Side-chain swaps in a minibinder against a Patescibacteria AAA family ATPase

The starting design is an 84-residue minibinder that lays its first and third helices across a largely helical face of its target, an AAA family ATPase from the Patescibacteria group. All structures and binding effects here are computed estimates, untested by experiment.

Target sequence: MDSHPKLIIVGGSIATGKTTVSKFVAEKTGFVRIALDEIKEALFDVGGYKDRAWSKEIGAATHPVFRQLIQMYLARGESVIADATFIWADDRIWLQEFSERHNAELIQIWMTAEPHVARKRFLERSLTTRHPGHCDSIETVLGEFDERYFSKRIEPLLADVRTHIVDTTDYDAIDLDSIIFFLCQKLNASL

Starting binder: DDDDGDNDEYFKKDVAHLIEFLKEKYPDNPDMKKLIDALEKYFKAGDRAGVIEYLAYIVMAAPNGLKELPDLEDFAKALRELRQ

Backbone model:
């Protein structure tokens, strides 16, 4: 391993397989994995859930806590795998700031899937496994999904960073070896 | 799904409600009590960075919080410092 910590983002639209890939990368690298969705669910578990308004207020701490945890590991010189959608322009700003502040190399893995496939996966997940802390209706979750992810093309957040694209339209066809090859090149290491 | 983006408005009155809830939920957990007391101290001081830092510690320390993160050296150090 070289002497600089790595900040590996696993980004992309919801229901594109980010969790599967980010967990795989964590297993192969031994790096700490921090996932935005897991932080949000932990905040619900710790802070309780009552109704939609409370969910929004508790959920608002999610991004600050996500960044705080990432920063704490990077400040120790430890590499981090950050799992989030990374669809907000402000995400580029703090990622670049952390890279500079902590002398961390940004590495981008970007998850994609055919939009109708992702929408179907999201709907099925929302009907069966959605954390109760969200306190919302299926109509609300689909509306938010369609506006943020379905009606537009989500491009990789970091334009100047070498990126590996993972298309998960067919889960059974995901090429995990290509991910390892990409990481070996970026990490100068055998995985 | 629920990536609503960053929202700086969170740190007004809703942290006060969260602090009250946490005190009731973890009355017999001395490590949590110390973290919650520190969170309240930073909140009352208007120290947003302190509030966020101690929310992160609370999420890591809570019995039903983040369970799959490796132990964080800074978390252990923070608990030792609070005991002094």

Binder helix 3 sets I52, A56, Y57, V59 and M60 against a mostly nonpolar patch formed by target L43, P64, Q68, L69 and M72. Helix 1 runs from target A60 and E57 toward V46, and the binder's acidic N-terminal loop reaches target K40, K56, R67, R130 and R148. Each candidate is made from and compared with the reference, the best design so far.

1. Assuming the binder acquires P63Q, the complex is predicted to be less stable. Binder P63, in helix 3, has no lasting contact with the target, and the glutamine variant cannot be placed reliably, so the contacts offer no explanation.

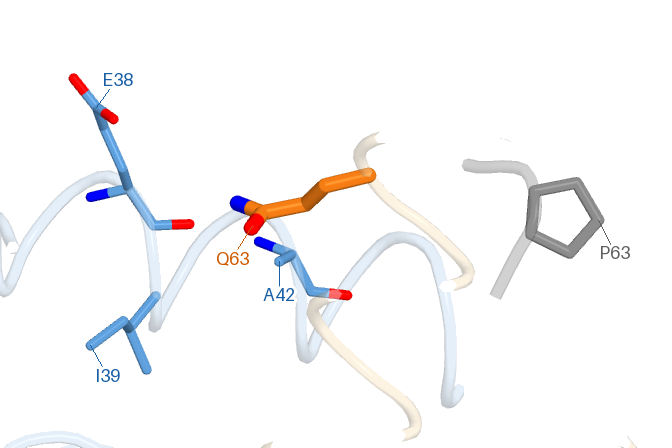
P63Q overlaid on the reference pose, with the old side chain gray, the new one orange, and target E38, I39 and A42 blue. Each close-up shows one of several predicted models, with close polar atoms joined by dashes; a bond that most other predictions lack is treated as absent in the text.

2. In the I52L variant, predicted recognition of the target is far poorer. The helix 3 isoleucine rests on target P64 and Q68, whereas the leucine candidate finds no convincing binding position. The two residues are isomers, which suggests that shape matters here beyond hydrophobicity.

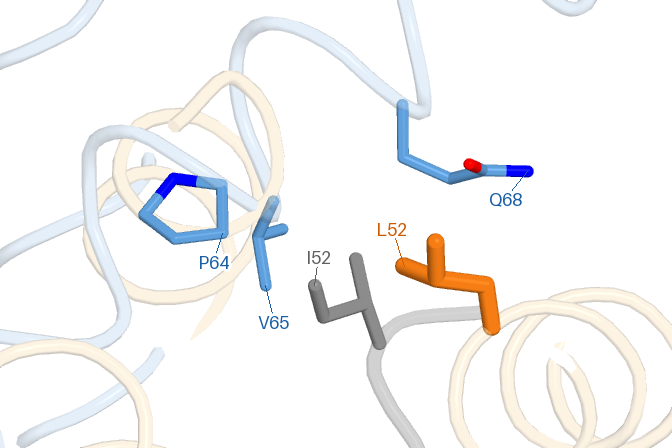
I52L overlaid on the reference pose beside target P64, V65 and Q68.

3. The computed binding verdict for A62W is a worsening. The helix 3 alanine only grazes target V46, while tryptophan lies against both D45 and V46, and binder K13 and D14 pick up contacts too. These gains do not explain the loss, though the indole may be too bulky for the site.

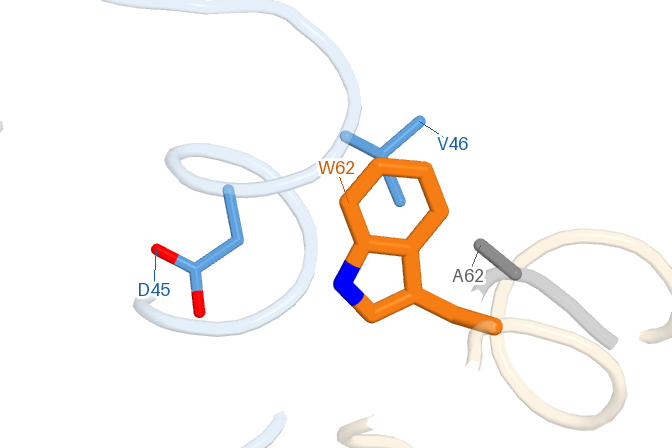
A62W with target D45 and V46.

4. In the L22Y variant, the modelled interaction is greatly weakened. Binder L22, in helix 1, makes a nonpolar contact with target V46, and with tyrosine the docking becomes uncertain. A larger, hydroxyl-tipped ring probably fits this spot poorly.

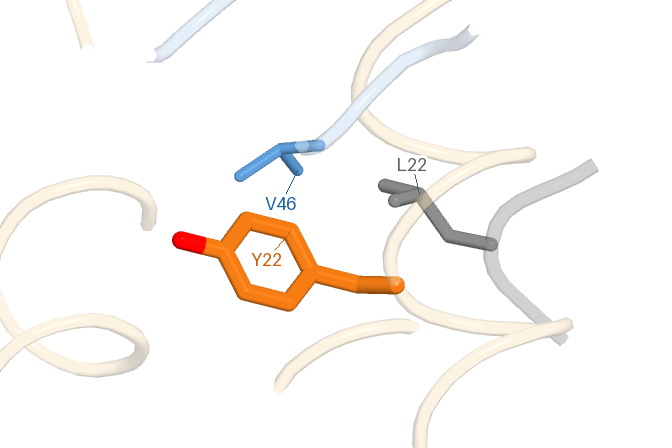
L22Y overlaid on the reference pose beside target V46.

5. With V59N and E73F together, the complex is expected to be much less stable. Binder V59, in helix 3, sits against target L43, while binder E73, in helix 4, has no regular partner. No dependable arrangement emerges for this candidate. Putting a polar amide on a greasy patch is a plausible cost, but neither swap is tested alone.

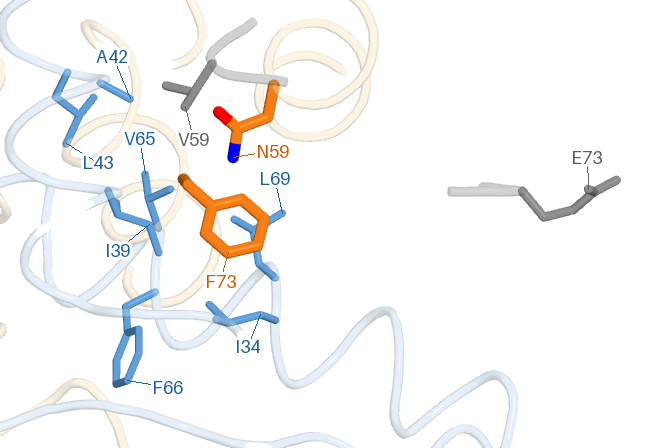
V59N and E73F overlaid on the reference pose, with target residues including I39, L43, V65 and L69.

6. In the variant carrying D14A and P63Q, predicted recognition is better. Binder D14, in helix 1, presses a negative charge against target E57; alanine keeps the contact without the charge. Binder Q63 only skims target E38, I39 and A42. Elsewhere, binder K13 and H17 engage target E57 and binder I58 meets target V46, while binder D6 and L66 lose contacts. Since P63Q alone fared worse, relief of repulsion by D14A is the likelier cause. Both swaps enter the reference.

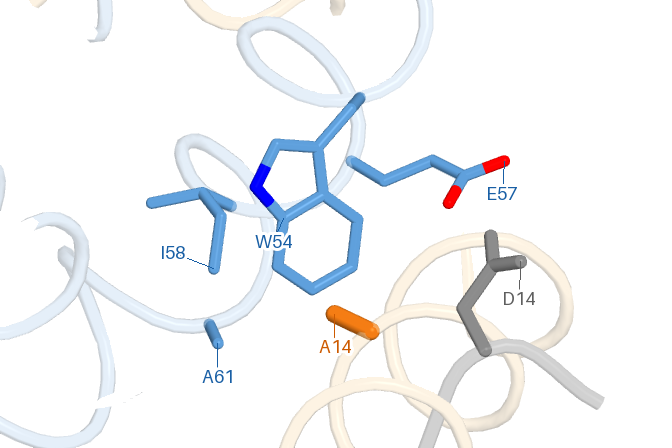
D14A, with the old binder overlaid on the new pose, near target W54, E57, I58 and A61.

7. The verdict on D2L is roughly steady predicted binding. This loop aspartate gives up salt bridges to target K40, R52 and R130, but also escapes the like charge of target E144, and the leucine makes a backbone hydrogen bond to target R148. The changes may offset one another, and the swap is not kept.

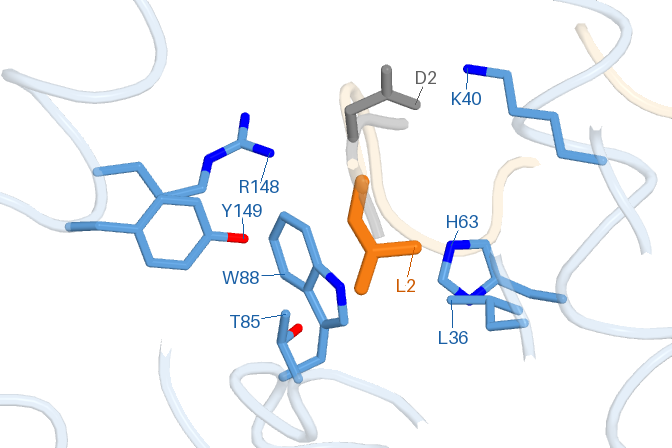
D2L among target residues including L36, K40, W88 and R148.

8. In the G5F variant, the computed interaction is essentially preserved. The loop glycine hardly reaches target A60, whereas phenylalanine lies against target H63, W88 and D90. Binder D2 and D3 lose polar contacts, so the loop seems to trade one grip for another. The reference stands.

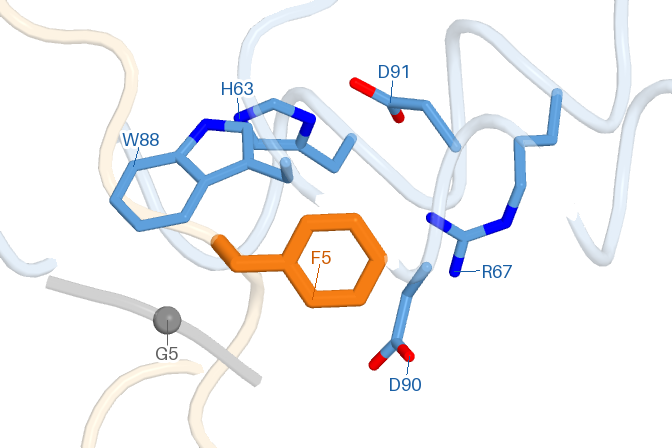
G5F with target H63, R67, W88, D90 and D91.

9. If the binder takes on I58Y, the complex is predicted to be less stable. Either side chain at this helix 3 position touches target V46, but with tyrosine, binder K25 loses its hydrogen bond to the backbone of target D45. The ring may be nudging the neighbouring helix out of place.

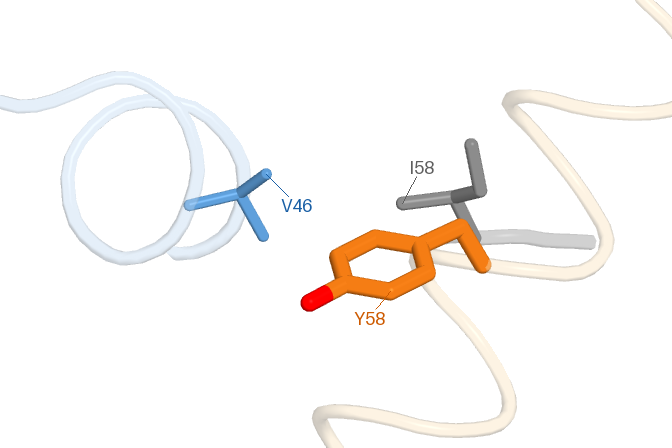
I58Y with target V46.

10. In the F21K variant, modelled recognition is better. The helix 1 phenylalanine covers target G47 and G48, and lysine retains the G47 contact. Binder Y10, M60 and F75 gain contacts with target K56, Y73 and R76 respectively, while binder D2 and D3 shed polar ones. A flexible, charged side chain may suit this edge and let the helices settle more closely. F21K joins the reference.

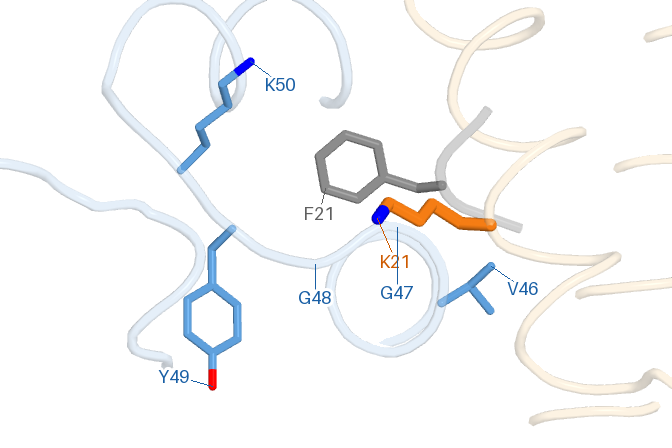
F21K beside target V46, G47, G48, Y49 and K50.

11. For K13E, the verdict is worse predicted binding. Binder K13, in helix 1, leans on target E57, and glutamate puts a like charge there instead, so repulsion is the probable cause. Contacts also shift farther away, including loss of the salt bridge from binder D6 to target R67.

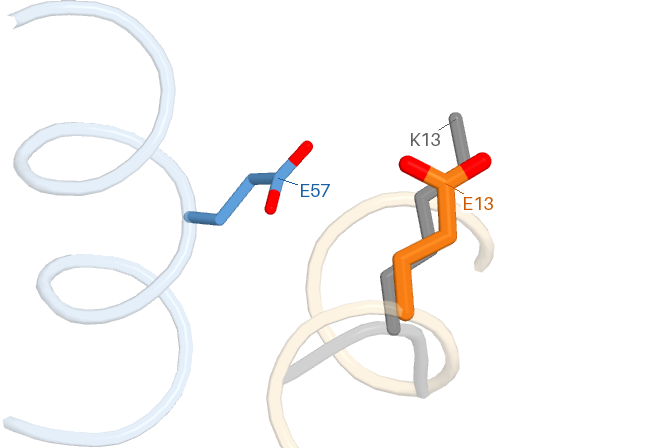
K13E with target E57.

12. In the A62L variant, the predicted interaction is strengthened. In the current reference this alanine has no consistent target contact, and leucine merely brushes target V46. However, binder F11 gains a contact with target A60, and binder L18 with target L43. The benefit may be indirect, with leucine improving helix packing where tryptophan was too large. A62L is carried forward.

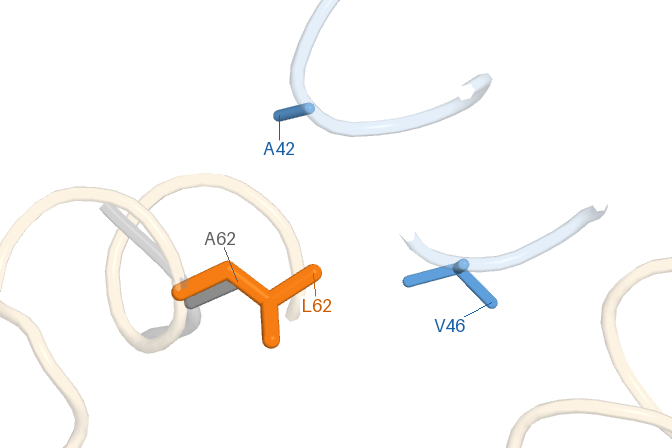
A62L with target A42 and V46.

13. Assuming the binder acquires D1L, the complex is expected to be about as stable as before. The terminal aspartate's salt bridge to target R130 gives way to a glancing touch on target W88. That ion pair apparently contributes little, as is common at a mobile chain end. The reference keeps D1.

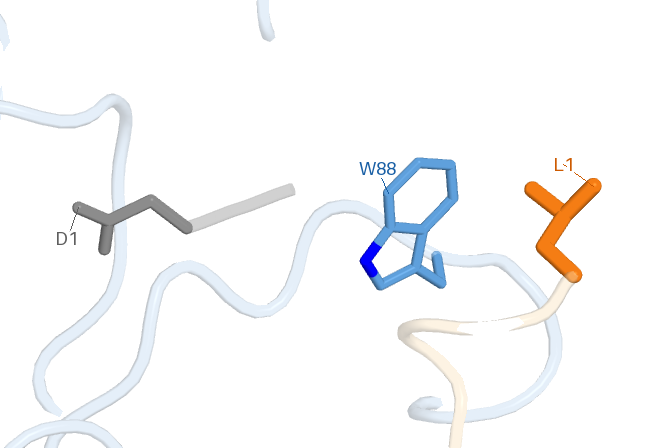
D1L, with the old binder overlaid on the new pose, near target W88.

14. With D1Y and I52W combined, computed recognition is poorer. Binder Y1 rests on target K40 in place of the salt bridge to R130. Binder W52 still meets target P64 and Q68, but binder F11 loses target A60 and binder H17 loses target G47. The earlier single swaps make position 52 the likelier source of trouble, although this pair cannot settle it.

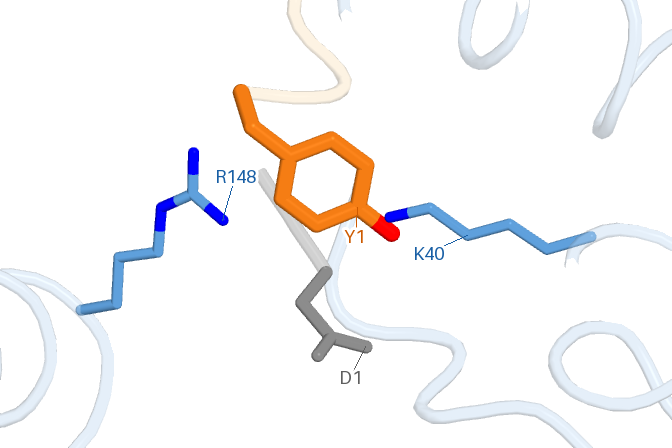
D1Y, with the old binder overlaid on the new pose, near target K40 and R148.

15. The modelled verdict on N7T is little change in binding. Both small polar residues sit at the fringe of target A60. The neighbouring loop residue, binder D6, loses its salt bridge to target R67 at no evident cost. The swap is not retained.

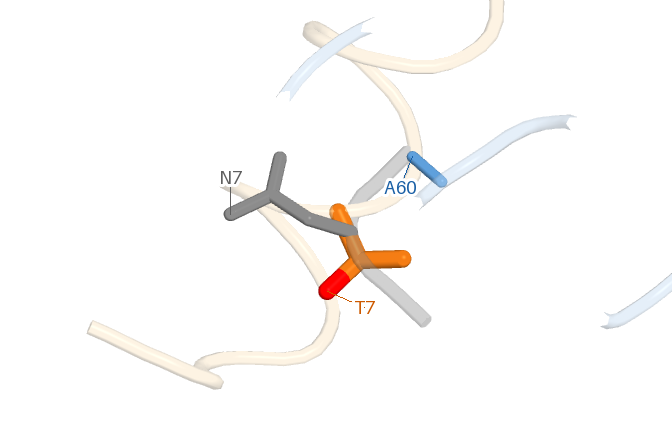
N7T with target A60.

16. In the H17L variant, the interaction is predicted to be largely preserved. The helix 1 histidine touches target G47 and W54 and hydrogen-bonds to the G47 backbone, while leucine keeps only the W54 contact. Nonpolar contact with that indole may be sufficient. H17 stays in the reference.

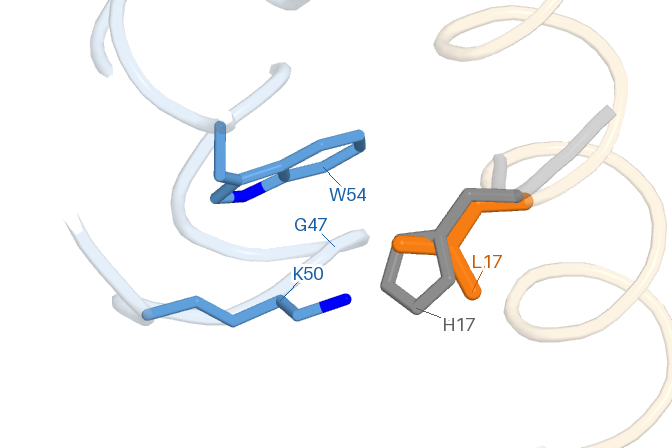
H17L with target G47, K50 and W54.

17. Given K13R, the complex is expected to remain about as stable. Arginine keeps the lysine's contact with target E57 and adds a salt bridge to it, while binder D3 pairs with target R148. Such ion pairs may barely repay the cost of shedding water, and the reference is unchanged.

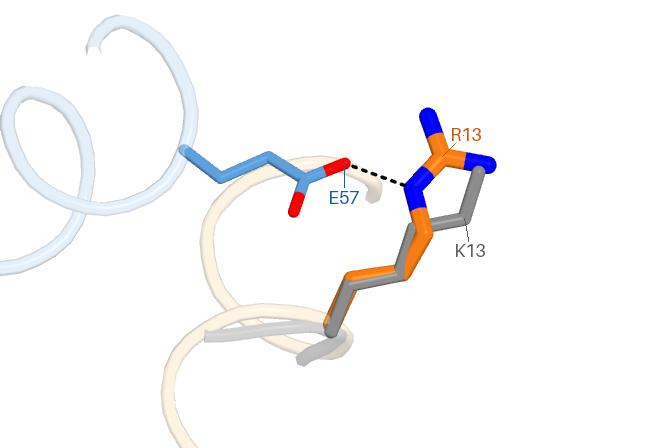
K13R with target E57.

The best design overall is candidate 12, which carries D14A, F21K, A62L and P63Q. It is predicted to bind far better than the start, with a confidently modelled interface.

Final binder: DDDDGDNDEYFKKAVAHLIEKLKEKYPDNPDMKKLIDALEKYFKAGDRAGVIEYLAYIVMALQNGLKELPDLEDFAKALRELRQ

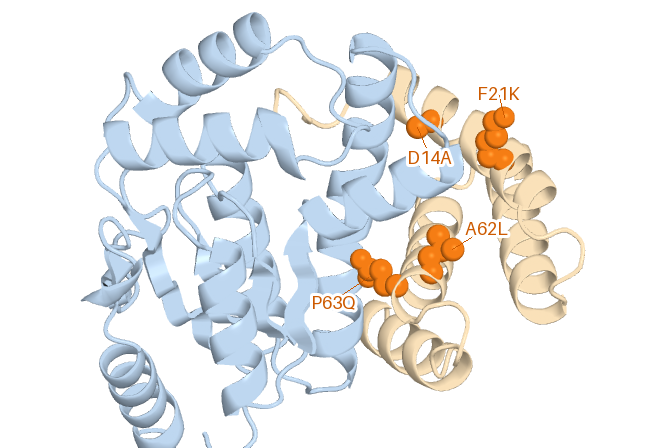
The final complex, with the target pale blue, the binder pale orange, and side chains that differ from the start as orange spheres.

Against this target, the predictions favor a closely fitted nonpolar core. Binder I52 belongs on target P64 and Q68, binder V59 on target I39, L43 and V65, and binder L22 on target V46. Isoleucine is preferred to tyrosine at binder position 58, and leucine to alanine or tryptophan at 62. In the final model, binder M60 and F75 also cover target M72 and Y73, and binder D74 pairs with target R76, though no swap tests these positions.

Along binder helix 1, the predictions favor alanine at 14 and lysine or arginine at 13, both facing target E57, with histidine or leucine at 17 and lysine over phenylalanine at 21. The N-terminal loop tolerates varied single swaps and gains nothing clear from them. The things to avoid are acidic side chains beside target E57, reshaping binder I52, large aromatics at binder positions 22, 58 and 62 around target V46, and probably a polar residue at binder position 59.